# A nanobody against NADH-quinone oxidoreductase subunit C

The nanobody covered a patch of β-strands and neighboring loops on NADH-quinone oxidoreductase subunit C from an unclassified Bacteroidota organism. This surface mixed aromatic and aliphatic side chains with polar groups and accessible backbone. All structures and changes in binding described here came from a computer model's assessment of predicted interfaces, and none was measured.

Target sequence, possibly a single domain: MPAIPTEIIEEKLKARFPESILQSVMHDIHTLVVDKNKILEIIKYLYEEETLGFRFLTTLCGLHFPKQTGAEIGAMYQLHNLETNTRIRLKAFMPVEKPEIDSVTPVFSSANWQERETYDFFGIIFKGHPNLKRILNLDTMEVFPLRKEYPLQENTRKDKDDKWFGR

Starting nanobody: QVKLQESGGGLVQPGESLTLSCAVSVRLFSLFSLGWYRQAPGKQREMVASIVLGRIINYLDSVKGRFTVSRDNTKNTVKLQMNSLKPEDTAIYYCNAIEIYGFDEYEYWGQGTQVTVSS

Co-folded model of the target and the binder:
Amino acid sequence: MPAIPTEIIEEKLKARFPESILQSVMHDIHTLVVDKNKILEIIKYLYEEETLGFRFLTTLCGLHFPKQTGAEIGAMYQLHNLETNTRIRLKAFMPVEKPEIDSVTPVFSSANWQERETYDFFGIIFKGHPNLKRILNLDTMEVFPLRKEYPLQENTRKDKDDKWFGR
Amino acid sequence: QVKLQESGGGLVQPGESLTLSCAVSVRLFSLFSLGWYRQAPGKQREMVASIVLGRIINYLDSVKGRFTVSRDNTKNTVKLQMNSLKPEDTAIYYCNAIEIYGFDEYEYWGQGTQVTVSS
Repeated sequence: MPAIPTEIIEEKLKARFPESILQSVMHDIHTLVVDKNKILEIIKYLYEEETLGFRFLTTLCGLHFPKQTGAEIGAMYQLHNLETNTRIRLKAFMPVEKPEIDSVTPVFSSANWQERETYDFFGIIFKGHPNLKRILNLDTMEVFPLRKEYPLQENTRKDKDDKWFGR
Repeated sequence: QVKLQESGGGLVQPGESLTLSCAVSVRLFSLFSLGWYRQAPGKQREMVASIVLGRIINYLDSVKGRFTVSRDNTKNTVKLQMNSLKPEDTAIYYCNAIEIYGFDEYEYWGQGTQVTVSS
């Protein structure tokens, strides 16, 4: 089936969520920055809407941009409609002082581990997650090792760095 | 290539106002976070005001209530309205733009404009 046009995706999202689509641009993949408070509703709409049908969550990870004051921490979601071979990327940003966002596990059960991994490395609290606890770092570790303000010590590596970074 | 050009600096008396303007030469201006920084002689450059993601507005505590940052997406400009100026506000003011692409953050600076408030 033909790919869903970028303009159609953008039009439907802006009609349904008129103040929640902060940016929409075509990079390597159509990328939208959305209001973090609408992430679950937006993902649910993308999943359920008959002409959109984004039924696969291919990637969920954290982002950190210290110079983006007041919105330094991000969650990134890549979604795929296999029938049309259409891919989109969502980004939602939150302040480093209160990095909270709704869990998308009600729509994608596969997000369970990815949200735990993201919490473990970036400190994002996924509200409504059924079992949000640290999986790769010690419970007493007070740093989130993929945030840029917490440098990793080169001489204290406990495991391969790529295993610790999760991707 | 991204180019930033500041204007509107000058010499003023305490209590007066200035408006700084920055023209930003880019194709997708709406994607940039924009800000104003300043650097006084012998001091580090500090953020004065910023507009992040077109929505989040930040101010240095010492300028809150006196300075207002705004952007005009049709003219690709960011402005800093500076009211009730004090001698402590004397500095070179720099326009700043930040673009996020993928996982990288790209930062661009103007050449600066001098603001001098008489003591």

Residues were numbered sequentially along each chain, without an antibody numbering scheme. Each variant was compared with the parent sequence, the best design up to that point.

## CDR3 on the target's strands

The first variant combined F103Y+E105W. In the starting nanobody, Phe103 lay against target Cys61, Leu63 and Met76, and Glu105 against target Phe65. Predicted binding was essentially unchanged, and the parent sequence was retained.

In a shifted pose, Tyr103 gained a hydrogen bond to target Gln78 but lost Leu63, while Trp105 touched target Phe65 and Lys67. The gains and losses may have offset each other.

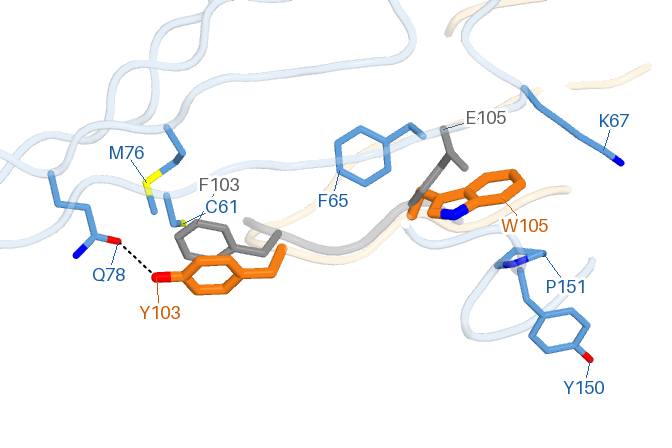
F103Y+E105W near target Cys61, Phe65, Lys67, Met76 and Gln78, with the old binder laid onto the new pose, old side chains in gray, new ones in orange and target residues in blue. Here and below, any dashes link polar atoms that lie close in one sampled model; a bond that most other predictions lack is treated as absent in the text.

## CDR2 and CDR1 around target Gln23 and Gln68

L53I altered a CDR2 leucine that rested on target Gln68 and Phe93. The variant outperformed its parent in silico and became the new parent sequence.

Ile53 kept both contacts and added a backbone hydrogen bond to target Gln68. In CDR1, Ser33 also bonded to that glutamine, Ser30 bonded through its backbone to target Gln23, and Leu28 reached target His27. Some contacts disappeared, including hydrogen bonds to target Glu19 and Lys91. Isoleucine is as hydrophobic as leucine but branches closer to the backbone, which may have seated the loops more favorably.

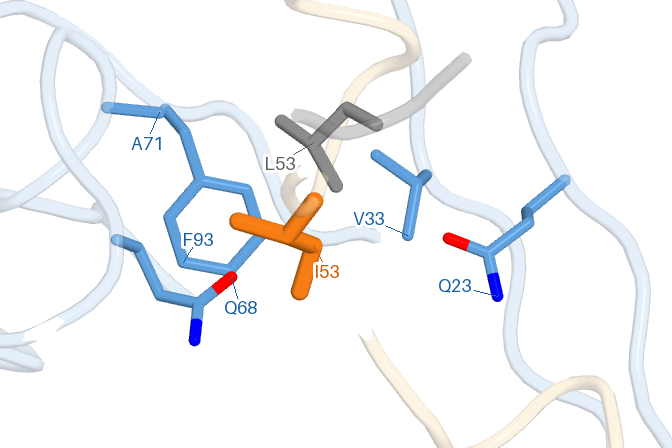
L53I with target Gln23, Val33, Gln68, Ala71 and Phe93.

Next door, V52I added a carbon to a valine that also lay against target Gln68. Predicted affinity fell sharply, and the mutation was dropped.

Ile52 still touched the glutamine, but hydrogen bonds were lost between Ile53 and target Gln68, Arg55 and target Leu22, and Glu105 and target Lys67. In this particular pose, the extra bulk probably disturbed the surrounding polar contacts.

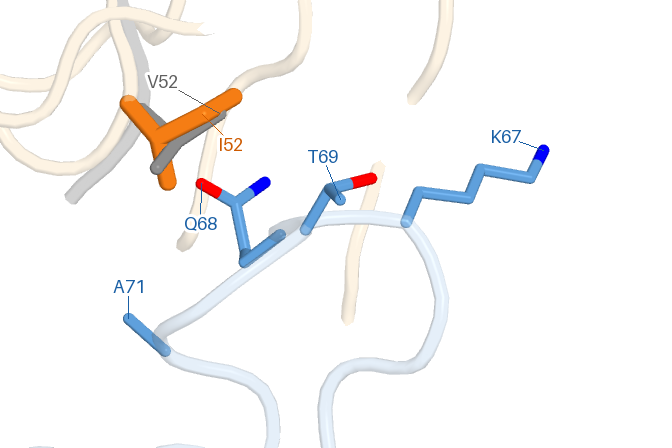
V52I beside target Lys67, Gln68, Thr69 and Ala71.

F29G+G54R changed two loops at once. Phe29 in CDR1 had no consistent target partner, and Gly54 in CDR2 only grazed target Leu22, Gln23 and Val33. Predicted binding was improved, and both mutations joined L53I in the parent sequence.

The pose shifted, and the backbones of Gly29 and Leu31 formed hydrogen bonds to target Gln23. Arg54 lay along target Leu22 and bonded to the backbone of target Ile21, while Phe32 settled onto target Gln68 and Phe93. Leu28 and Val52 lost their packing, and Ile53 its new hydrogen bond. Glycine permits backbone angles that other residues disfavor, so it may have let CDR1 fit more closely, though this variant could not separate the two mutations.

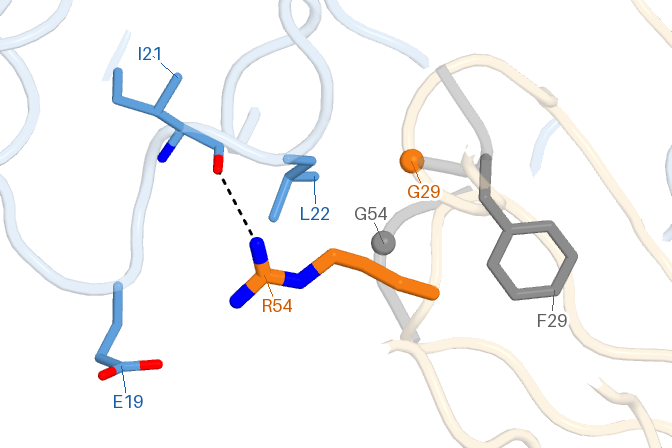
F29G+G54R with target Glu19, Ile21 and Leu22, the old binder laid onto the new pose.

V52I was then tried in this parent, where Val52 only skimmed target Gln68, Thr69 and Ala71. Predicted affinity held level, and valine stayed.

Ile52 packed against target Gln68 and Thr69, and Ile56 reached target Ala71, but Ile98 lost target Gln68. The shifted pose had apparently made room for a side chain that was costly before, showing how much a mutation's effect can depend on its background.

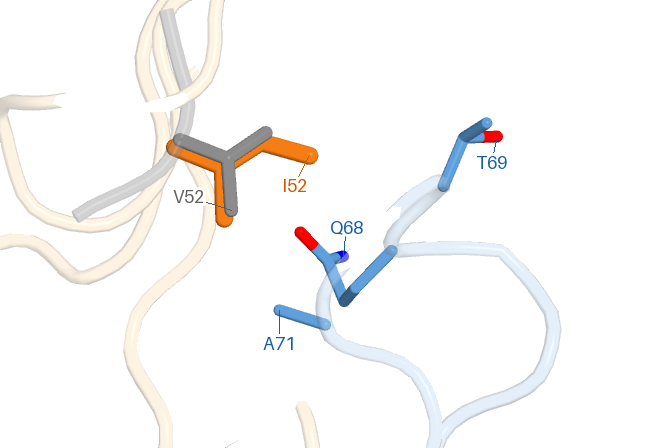
V52I in the F29G+L53I+G54R background, with target Gln68, Thr69 and Ala71.

## The margins of CDR3 and CDR1

Y101D replaced a CDR3 tyrosine that leaned on target His27. The variant neither outperformed nor underperformed in silico and was not kept.

Asp101 maintained the contact and added a hydrogen bond to the histidine, but it also brought a negative charge close to target Asp28. Repulsion may have canceled the benefit of that bond.

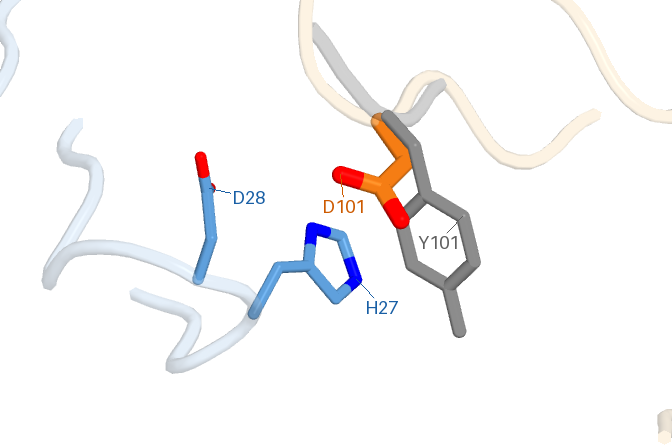
Y101D next to target His27 and Asp28.

D104R reversed the charge of a CDR3 residue that made only glancing contact with target Phe65. Predicted binding was unchanged, so the parent sequence stood. Arg104 was just as loosely engaged, suggesting that charge mattered little here.

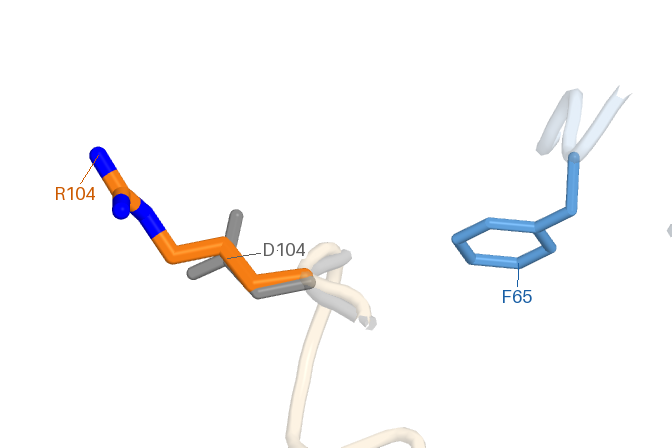
D104R near target Phe65.

In CDR1, R27K exchanged an arginine that hydrogen-bonded to the backbone of target Ser24. There was no appreciable change in predicted affinity, and arginine was retained.

Lys27 found no lasting partner, and the bond from Arg54 to target Ile21 also vanished. Both bonds seemed dispensable, perhaps because water competes well for polar groups at the edge of an interface.

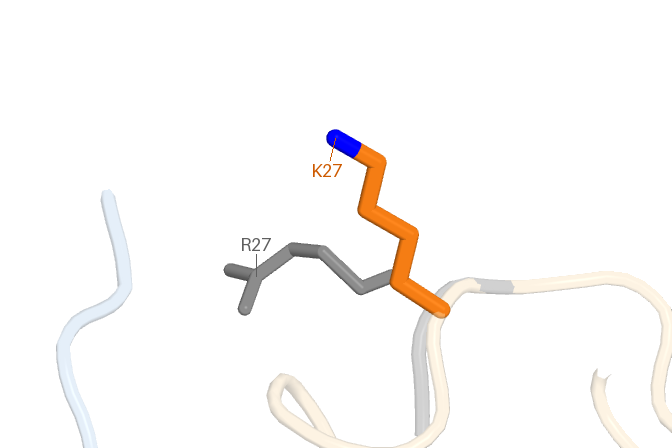
R27K with the old binder laid onto the new pose and no target residue close enough to be drawn.

## Paired positions across the loops

S30E+V52I combined a change at Ser30, whose backbone bonded to target Gln23, with another test of the loosely engaged Val52. The pair performed on a par with the parent in silico and was set aside.

Glu30 preserved the backbone bond and touched target Val25. Ile52 again packed against target Gln68 and Thr69, and Ile56 against target Ala71, while Arg54 lost its bond to target Ile21. The added packing brought no evident net benefit.

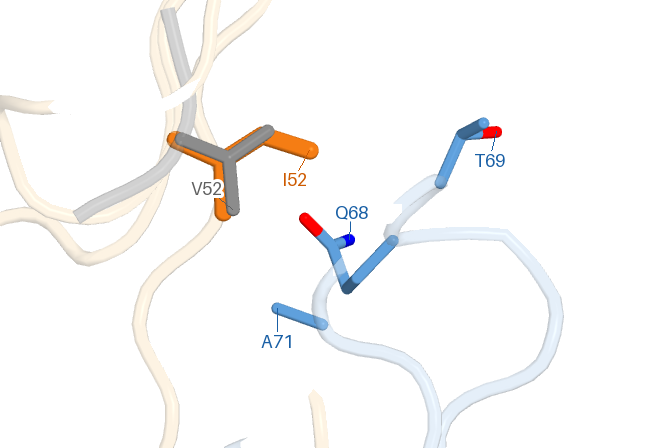
The V52I mutation of S30E+V52I, with target Gln68, Thr69 and Ala71.

S30A+Y101W revisited the serine bonded to target Gln23 and the tyrosine on target His27. Predicted binding stayed about the same, and neither mutation was adopted.

Ala30 made the same backbone bond, which needs no particular side chain and probably explains why alanine and glutamate were both tolerated. Trp101 rested on target His27, its larger ring gaining no new partner.

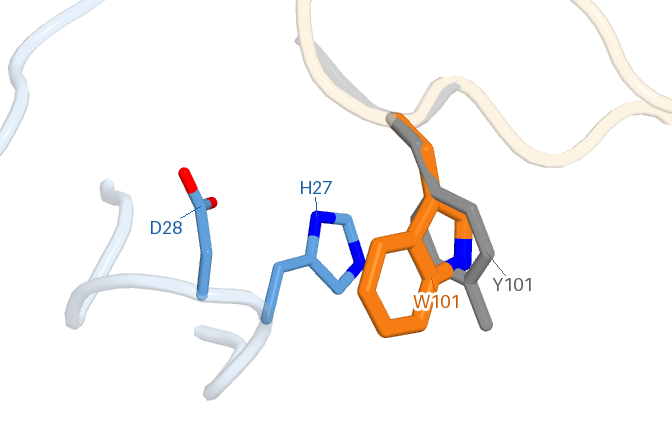
The Y101W mutation of S30A+Y101W, with target His27 and Asp28.

R54G+I98V removed the arginine contacting target Ile21 and Leu22 and shortened a CDR3 isoleucine lying on target Gln68. Predicted affinity neither rose nor fell appreciably, leaving the parent sequence in place.

Val98 still reached the glutamine, whereas Gly54 had no stable contact. Because Arg54 could be removed at so little cost, F29G may have supplied most of the earlier gain, although the accompanying I98V left that inference uncertain.

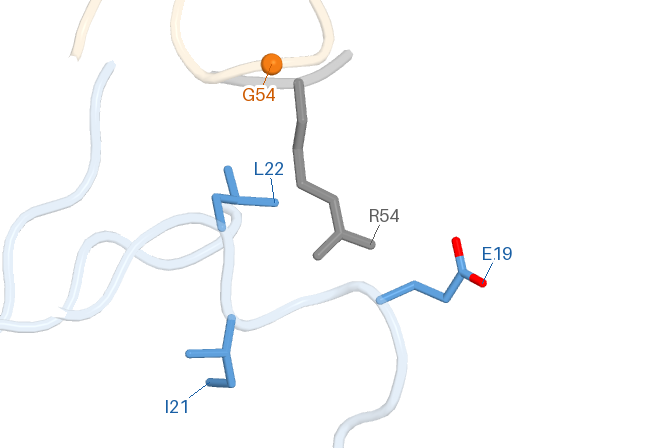
The R54G mutation of R54G+I98V, with target Glu19, Ile21 and Leu22.

## Target Phe65 and the adjoining loop

I100K substituted lysine for a CDR3 isoleucine packed against target Phe65. The variant underperformed by a wide margin in silico and was discarded.

The model could not place the nanobody with confidence, so no new contacts could be assigned. A branched hydrocarbon suits the face of an aromatic ring, whereas a charged amine is costly to shield from water. The positive charge of nearby target Lys91 may have added to the penalty.

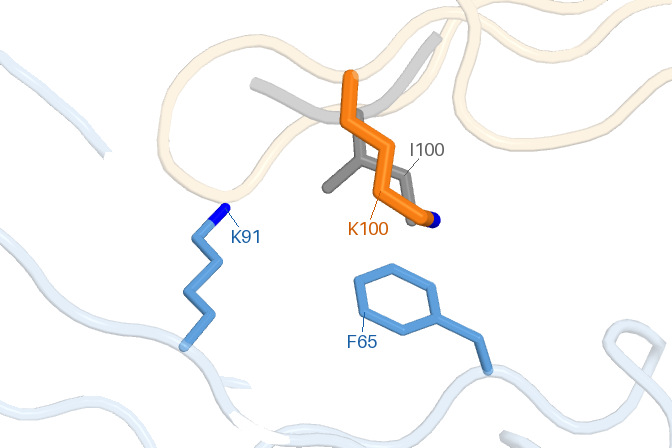
I100K with target Phe65 and Lys91.

S33D+I56A changed the CDR1 serine that hydrogen-bonded to target Gln68 and the CDR2 isoleucine that covered target Gly70. Predicted binding was greatly reduced, and the pair was rejected.

No reliable pose emerged. Aspartate may have placed a charge where a small, neutral hydroxyl fitted, or alanine may have been too short to cover the glycine. Either mutation, or both, could have been responsible.

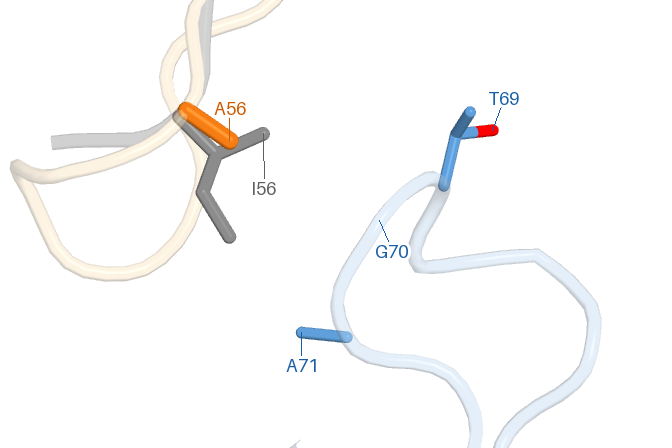
The I56A mutation of S33D+I56A, laid onto the parent's pose, with target Thr69, Gly70 and Ala71.

D104M returned to the aspartate at the fringe of target Phe65. The change left predicted affinity where it was and was not carried forward.

Met104 hardly met the ring either. With acidic, basic and hydrophobic residues all behaving alike, this position appeared to contribute little to the interface.

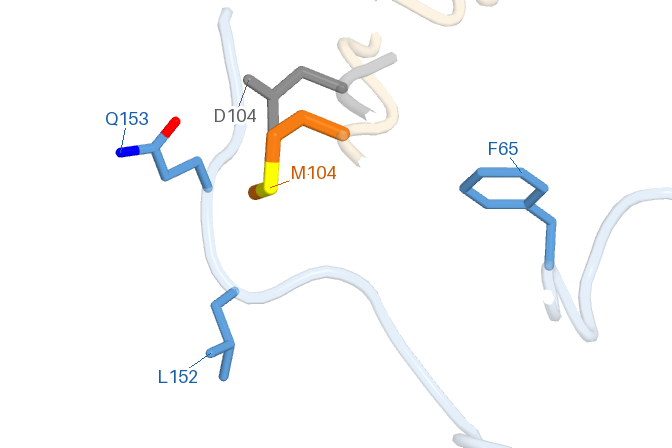
D104M near target Phe65, Leu152 and Gln153.

S33N+F103Y altered the serine bonded to target Gln68 and the phenylalanine lying on target Cys61, Leu63 and Met76. Predicted affinity fell, and the parent sequence was kept.

Asn33 and Tyr103 preserved those contacts, so the contacts alone did not explain the loss. F103Y had been tolerated before, which cast some suspicion on the larger residue at position 33, but that was in a different parent and alongside E105W.

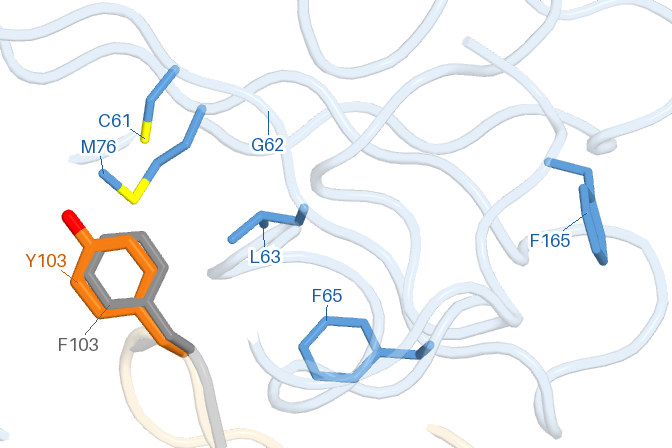
The F103Y mutation of S33N+F103Y, with target Cys61, Leu63, Phe65 and Met76.

## The assembled interface

The best design overall carried F29G+L53I+G54R. It far outperformed the starting nanobody in silico, and its interface was predicted with confidence.

Final nanobody: QVKLQESGGGLVQPGESLTLSCAVSVRLGSLFSLGWYRQAPGKQREMVASIVIRRIINYLDSVKGRFTVSRDNTKNTVKLQMNSLKPEDTAIYYCNAIEIYGFDEYEYWGQGTQVTVSS

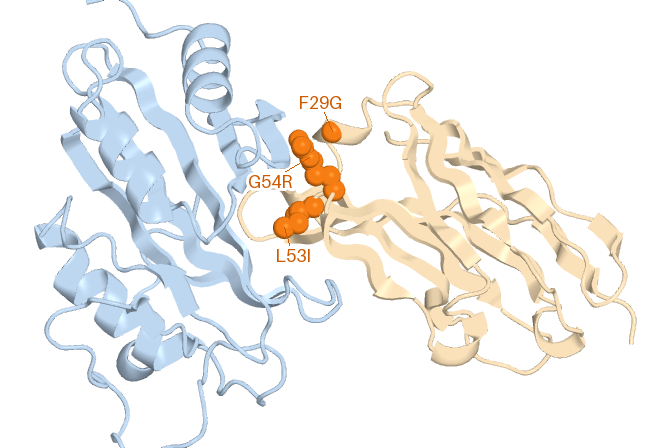
The whole final complex, with the target in pale blue, the binder in pale orange and side chains that differ from the start as orange spheres.

## What the predictions favored

On the target's strands, the predictions favored hydrophobic side chains: Ile100 against target Phe65, Phe103 over target Cys61, Leu63 and Met76, and Phe32 against target Phe93 and neighboring Gln68. Position 100 had the most direct support, since lysine alone greatly reduced predicted binding. Isoleucine was preferred to leucine at position 53 and ended up against target Leu22.

The polar contacts centered on target Gln23 and Gln68. The favored CDR1 had glycine at position 29, offered the backbone of residues 29 to 31 to the first glutamine, and bonded to the second through the small, neutral Ser33. Along the target's loop, Ile56 covered Gly70 and Asn58 bonded to the backbone of Thr69. Salt bridges joined Arg55 to target Asp35 and Glu107 to target Lys67, though Asn58 and these bridges were never tested by mutation.

The predictions argued against a positive charge at position 100 and advised caution over enlarging Ser33 or trimming Ile56, changes seen only in pairs. Extra bulk at position 52 was harmful in one pose and neutral in another. Positions 27, 30, 54, 98, 101 and 104 tolerated the substitutions tried, but an added contact there was no assurance of better predicted binding.